# Reshaping a minibinder against an IS402-like domain protein

The target was an insertion element IS402-like domain-containing protein from Corynebacterium glutamicum, and the binder was a three-helix protein of 94 residues.

Target sequence: MLALPSSIIDPLWCQFAALIPPVTDTHPLRCHRPRIPDRIIFDKLIQVLVLGASYAKIADTTCSATTLRTRRDEWITAGIFEQLEQICLEFYDRIVGLDL

Starting binder sequence: NDPIITLFALLGIVGFMRLADIIDRVRDGEDPEELEREFEYIRKRERRIMRRLLELSSDPELRELYEYYEELMEEAEEEFERAIRKSRKKKKKQ

Predicted structure:
């Protein structure tokens, strides 16, 4: 059992995807190479971040390790992980009663 | 679909993203002493939270996730140690 079940991954994706800003590609002449879908990036990052795989082991013909790191950095810059962390910590505090 | 399992997975993702960012910042040449303090703070807080969530649930699926989390944390610590060692070596040569 090396991957999370879809019953766990799909709700995680729904929470995460709601935070991703819409892609506005203002670069001219990028129409012949579409961005790798966010869901593919998310699934591979889950394998690295949660399942203990390296970027090099997870990379394949659909997504290179460089692409994974670049998209992660875009999401860090957009503040997505900070927003998600805050939501999660508020929920955690409600479960355990603000045990700071 | 268990809210505790969902929360565990989300906090795991966020925590390891922060640790990965610190490792990359060490590789980029930021101050290793400050980054070591940041890494240890995040690692300790993350582990306390994850252990607490594990205590609140008897679901065997959460126990499997916790075992993966522990393996991932050990791997992150090893990567951090390697990055710190390389960063300090570069500064001594310069």
């Amino acid at each position: 059992m090396l991957a999370l079940p879809s019953s766990i991954i799909d709700p995680l994706w729904c929470q995460f995807a709601a935070l991703i800003p819409p892609v506005t590609d203002t670069h001219p002449l990028r129409c012949h190479r579409p961005r790798i879908p966010d869901r593919i990036i998310f699934d591979k990052l889950i394998q690295v971040l949660v399942l203990g795989a390296s970027y090099a082991k997870i990379a394949d013909t659909t997504c290179s390790a460089t692409t994974l790191r670049t998209r992660r950095d875009e999401w860090i810059t957009a503040g997505i992980f900070e927003q998600l962390e805050q939501i999660c910590l508020e929920f955690y505090d409600r479960i355990v009663g603000l045990d700071l | 679909n268990d809210p505790i399992i969902t929360l565990f997975a989300l906090l795991g993702i966020v925590g390891f993203m922060r640790l990965a960012d610190i490792i990359d910042r060490v590789r980029d040449g930021e101050d290793p002493e400050e980054l070591e303090r940041e890494f240890e703070y995040i690692r300790k807080r993350e582990r306390r939270i994850m252990r607490r969530l594990l205590e609140l649930s008897s679901d065997p699926e959460l126990r499997e996730l916790y075992e993966y989390y522990e393996e991932l944390m050990e791997e992150a610590e090893e990567e951090f140690e390697r990055a710190i060692r390389k960063s300090r070596k570069k500064k001594k040569k310069q």

The site was largely hydrophobic. Binder helix 1 lay across target L12, I46, L49, F81, L84 and C88, with charged R72, D73 and E85 nearby. Helix 2 met target Y92 and V96, and helix 3 sat beside target L49 to G52.

All structures and outcomes here were computed, and none was measured. Each mutant was compared with the template, the best design up to that point.

## 1. N1S + I13F

The N1S + I13F mutant showed better predicted binding and became the template. In helix 1, I13 had contacted target I46 and V50, whereas F13 reached target F16, F42, I46, L49 and F81. Residue 1 only grazed target S7 in either form. The larger ring plausibly filled a hydrophobic pocket, though neither replacement was tested alone.

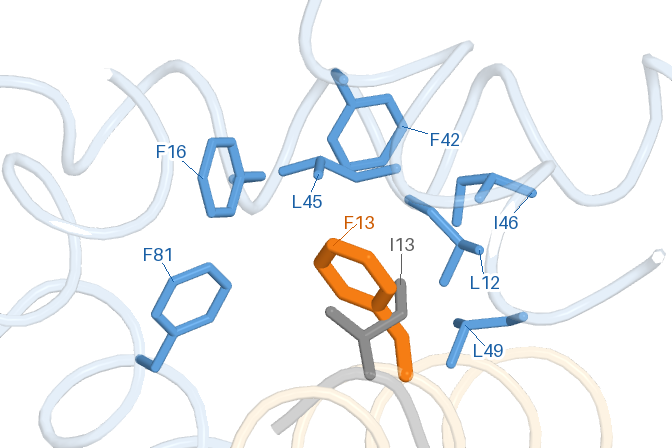
I13F near target F16, F42, I46, L49 and F81, with the old side chain gray, the new one orange and target residues blue. Each close-up shows one of several predicted models, with close polar atoms joined by dashes; a bond that most other predictions lack is treated as absent in the text.

## 2. L56M

With L56M, the binder's predicted affinity held steady, and the template stayed. This helix 2 residue exchanged contact with target V96 for I95, apparently an even hydrophobic trade. Binder Y68 also lost a hydrogen bond to the backbone of target V50.

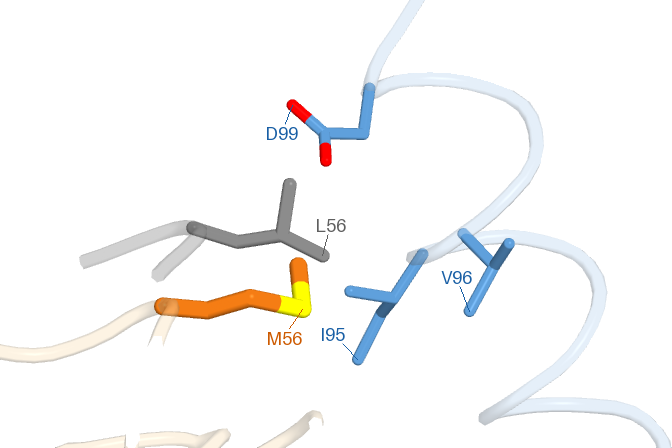
L56M beside target I95, V96 and D99.

## 3. R45I + I49L

Modeled next was R45I + I49L, which appeared to impair binding and was dropped. In helix 2, R45 had formed a salt bridge with target E85, while I45 made no lasting contact. L49 still met target Y92, adding a backbone hydrogen bond to it and contact with target L89. The missing bridge seemed the likelier cause.

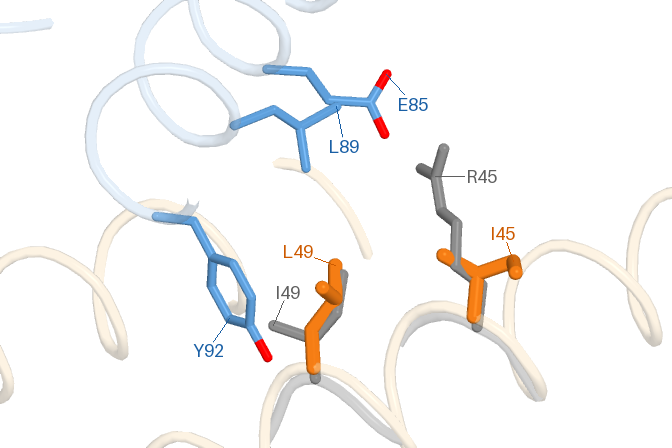
R45I + I49L near target E85, L89 and Y92.

## 4. M17T + Y68F + E79R

The binder was altered by M17T + Y68F + E79R. Its predicted grip tightened, making this the template. T17 retained only target F81 of methionine's partners, losing L45, L49 and R72. In helix 3, F68 gave up tyrosine's hydrogen bonds to the target backbone but kept contact with target L2 and L4 and exchanged V50 for L51. Residue 79 remained just within reach of target G52.

Binder D21 no longer lay close to the like charge of target D73, which may have helped, but the contacts did not clearly explain the gain.

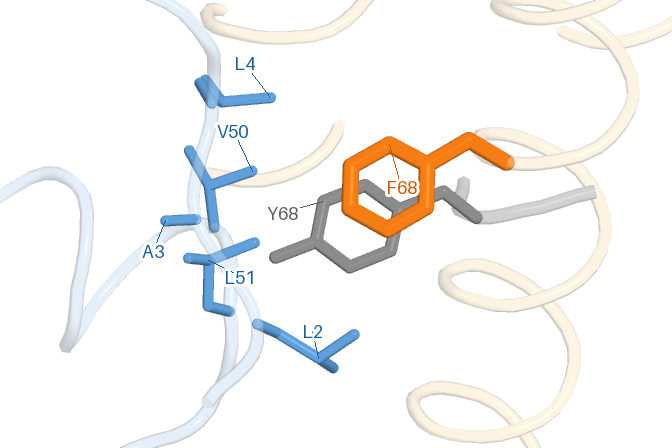
Y68F among target L2, A3, L4, V50 and L51.

## 5. L10A + E33D + I42T

Mutant L10A + E33D + I42T was predicted to bind about as well as the template, which stayed. In helix 1, L10 had rested against target L12, Q15, L84 and C88, while A10 only brushed L12 and C88. Binder residues 33 and 42 had no stable contacts before or after. The pose shifted and binder D21 gained a salt bridge with target R72, perhaps offsetting the lost packing.

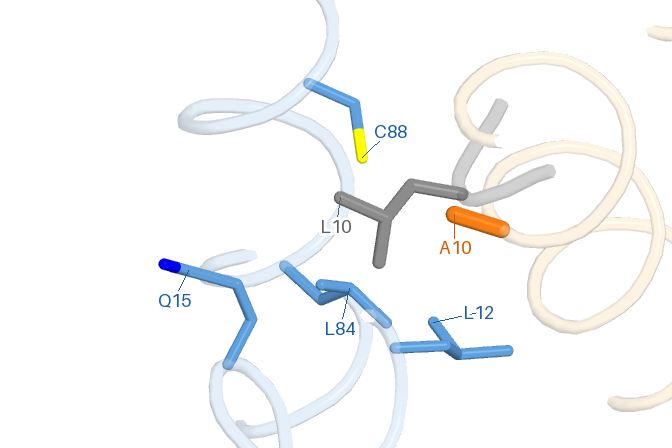
L10A near target L12, Q15, L84 and C88.

## 6. F16L

The F16L mutant showed poorer predicted binding and was discarded. Binder F16, in helix 1, had leaned on target V50, but leucine scarcely reached target L49 and V50. In this template, the smaller side chain probably left that patch less well covered.

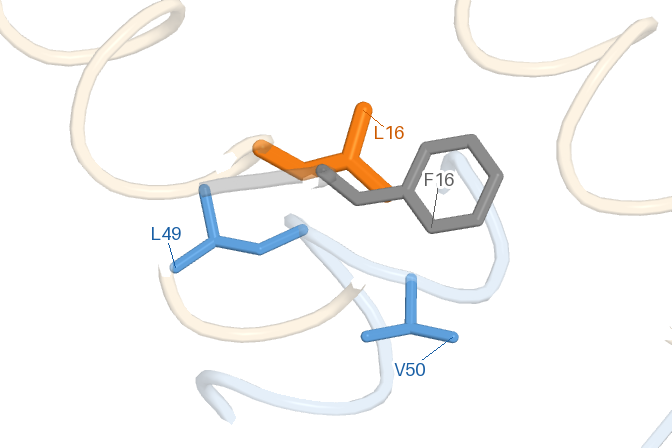
F16L beside target L49 and V50.

## 7. I5V + L7M + L11Y

With I5V + L7M + L11Y, all in helix 1, predicted affinity fell sharply, and the template stayed. M7 kept target C88 and F91 but lost Y92. Y11 met target C88 and L89, as leucine had, and residue 5 still only skimmed target I8. Lost packing at 7 or crowding at 11 could have been responsible.

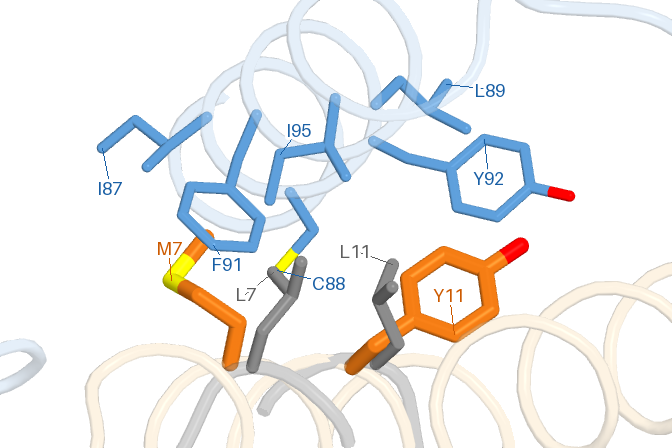
L7M + L11Y near target C88, L89, F91 and Y92.

## 8. F16L + L62V

Modeled here was F16L + L62V, which appeared to impair binding severely and was rejected. Binder L16 again lost the packing on target V50 and only grazed L49. Residue 62, in helix 3, had no steady target contact in either form, so the interface did not explain why the pair fared worse than F16L alone.

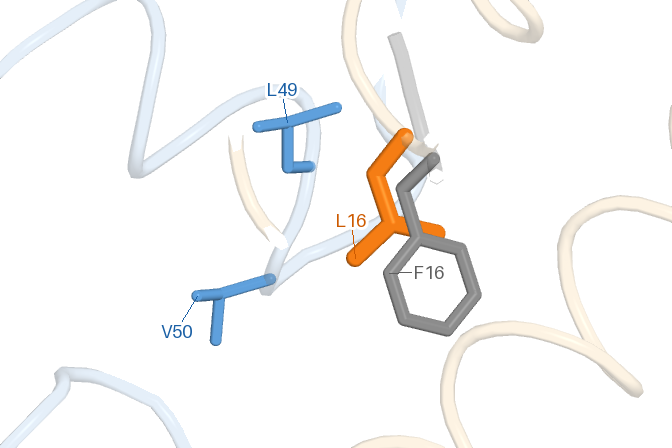
F16L next to target L49 and V50.

## 9. F13N + R18M + L53F

The binder was altered by F13N + R18M + L53F. Its predicted grip loosened greatly, no reliable pose emerged, and the template stayed. F13 had occupied the hydrophobic pocket, R18 had paired with target E85, and L53 had contacted target Y92. Asparagine suits a nonpolar pocket poorly and methionine cannot form a salt bridge, but the individual costs were unknown.

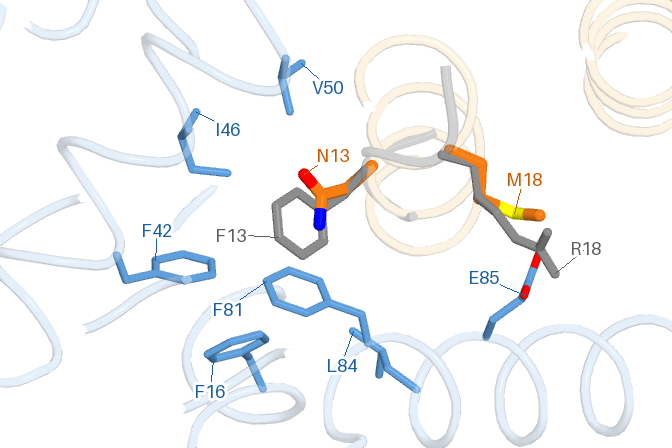
F13N + R18M, laid onto the template's pose, near target F16, F42, I46, F81 and E85.

## 10. T17V + R18E + R52Q

Mutant T17V + R18E + R52Q behaved as a much weaker binder in the prediction and was dropped. V17 kept contact with target F81, and Q52 stayed on target Y92, adding a hydrogen bond. E18, however, replaced the salt bridge to target E85 with two neighboring negative charges. Their repulsion was the most plausible cause.

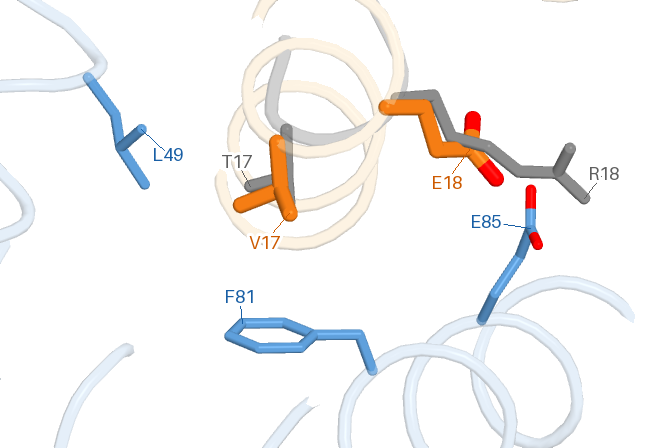
T17V + R18E near target L49, F81 and E85.

## 11. L10M + I49N + L65F + L72T

The L10M + I49N + L65F + L72T mutant showed far poorer predicted binding and was set aside. M10 kept leucine's partners, and F65 gained packing on target L4, P5 and I8. N49 nearly lost target Y92, while T72 exchanged packing on target L51 for a hydrogen bond to the V50 backbone. Making these two hydrophobic contacts polar may have outweighed the additions.

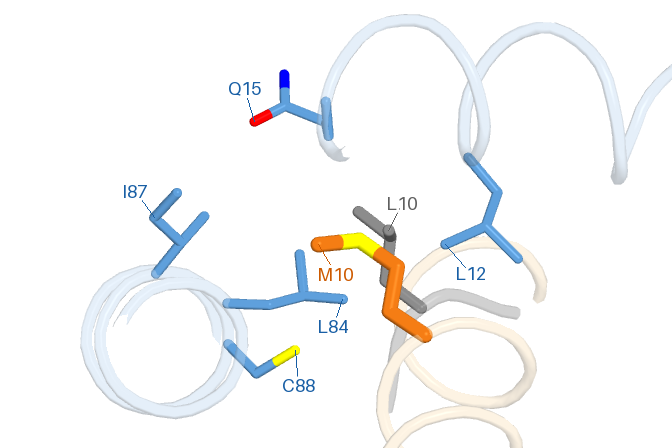
L10M among target L12, Q15, L84, I87 and C88.

## 12. T6N

With T6N, predicted affinity rose, and the mutant became the template. Both side chains, early in helix 1, made only glancing contact with target P11. Target L12 lost contact with binder A9 and gained it with F13. This hinted at a small repositioning, but left the improvement unexplained.

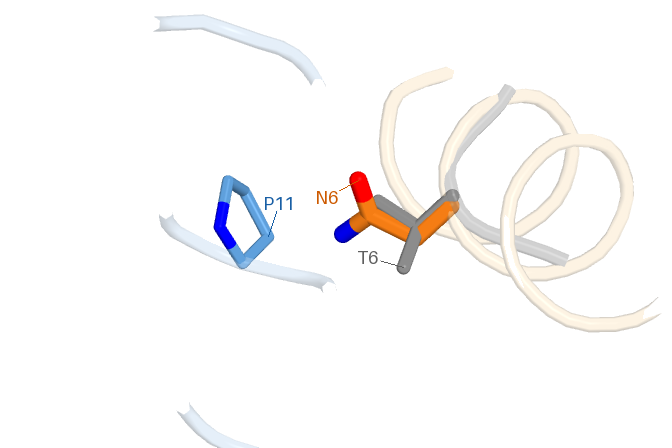
T6N beside target P11.

## 13. L10A

Modeled alone, L10A appeared to enhance binding and was carried forward. Alanine only lightly touched leucine's four partners, target L12, Q15, L84 and C88. Meanwhile, binder P3 gained target F91, I5 gained target I8, and F13 gained target L49 while losing V50 and L84. Binder L11 lost target L89.

A smaller residue may have let helix 1 settle differently. The benefit seemed to depend on context, since mutant 5 had carried L10A without a gain.

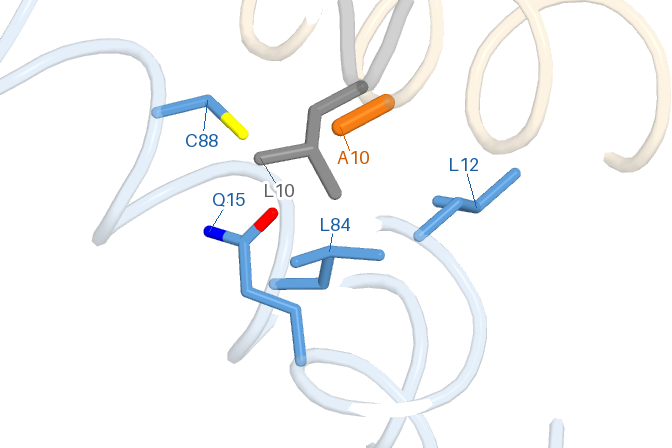
L10A facing target L12, Q15, L84 and C88.

## 14. F8L + F16L + A20Q + L56K

The binder was altered by F8L + F16L + A20Q + L56K. Its predicted grip tightened, and it became the template. Q20 packed on target L49, which alanine had hardly reached. K56 firmed up leucine's faint contact with target I95 and V96, presumably through its long aliphatic stem. Residue 8 had no steady target contact in either form.

Binder residue 16 met target L49 as either phenylalanine or leucine. The earlier cost of F16L may therefore have disappeared in this setting, or been masked by the other replacements.

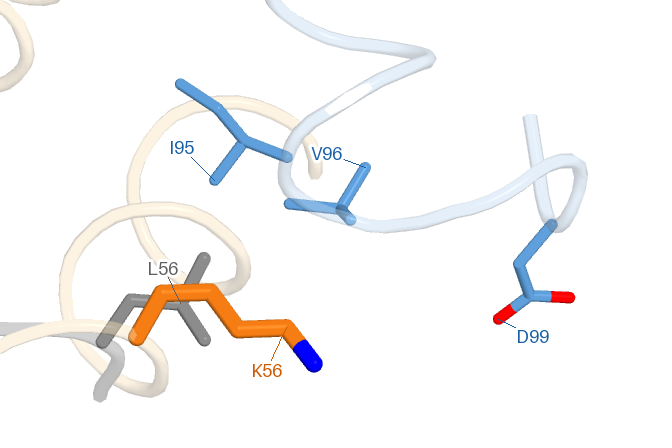
L56K beside target I95, V96 and D99.

## 15. L11G + F13Y + R48A + L72F

Mutant L11G + F13Y + R48A + L72F behaved as a severely compromised binder in the prediction, with no dependable pose, and the template stayed. L11 had covered target C88 and L89, F13 had filled the pocket, R48 had grazed target Y92, and L72 had met target V50. Glycine removes packing and destabilizes helices, and a tyrosine hydroxyl is costly to bury, but no single culprit could be identified.

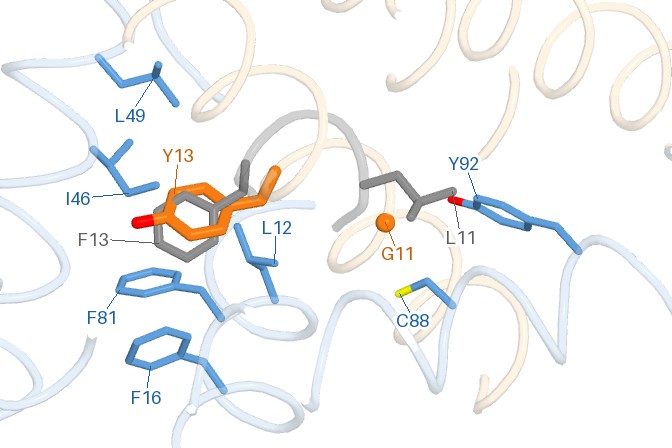
L11G + F13Y near target L12, F16, I46, L49, F81, C88 and Y92.

## 16. D21P

The D21P mutant showed poorer predicted binding and was discarded. Proline touched target R72 and I76 and removed the like charge near D73, but sacrificed the salt bridge with R72. Binder D24 also lost its hydrogen bond to target Y55 and its packing on Y55 and R69. Proline may have distorted helix 1 as well.

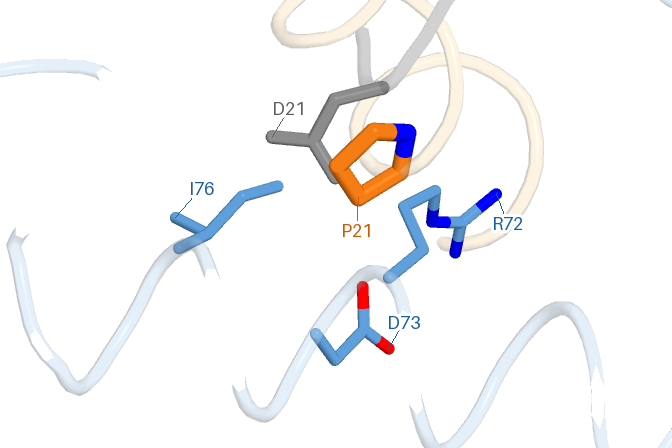
D21P near target R72, D73 and I76.

## The best design

Mutant 14 was the best overall, with a confidently modeled interface and far better predicted binding than the start. It carried N1S + T6N + F8L + L10A + I13F + F16L + M17T + A20Q + L56K + Y68F + E79R.

Final binder sequence: SDPIINLLAALGFVGLTRLQDIIDRVRDGEDPEELEREFEYIRKRERRIMRRLLEKSSDPELRELYEFYEELMEEAEERFERAIRKSRKKKKKQ

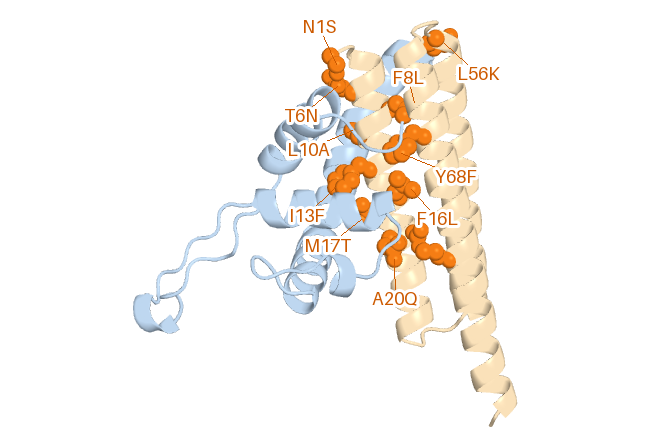
The final complex, with the target pale blue, the binder pale orange and side chains that differ from the start as orange spheres.

## What this target wants

The predictions favored a hydrophobic helix 1, with phenylalanine at binder position 13 in the pocket around target F42, I46 and F81, and leucines at 7 and 11 around target C88. Alanine was enough at 10, and the preference at 16 depended on context. Binder I49 and L53 covered target Y92, while F68 and L72 supplied nonpolar contact around target V50.

Around this core, the favored designs kept complementary charges: binder R18 and R45 against target E85, and D21, D24 and D28 against target R72 or R69. The predictions argued against removing or reversing these charges, against polar groups at 13, 49 or 72, and against glycine or proline in the middle of helix 1. Most of that evidence came from combined replacements, so it was weaker for any single position.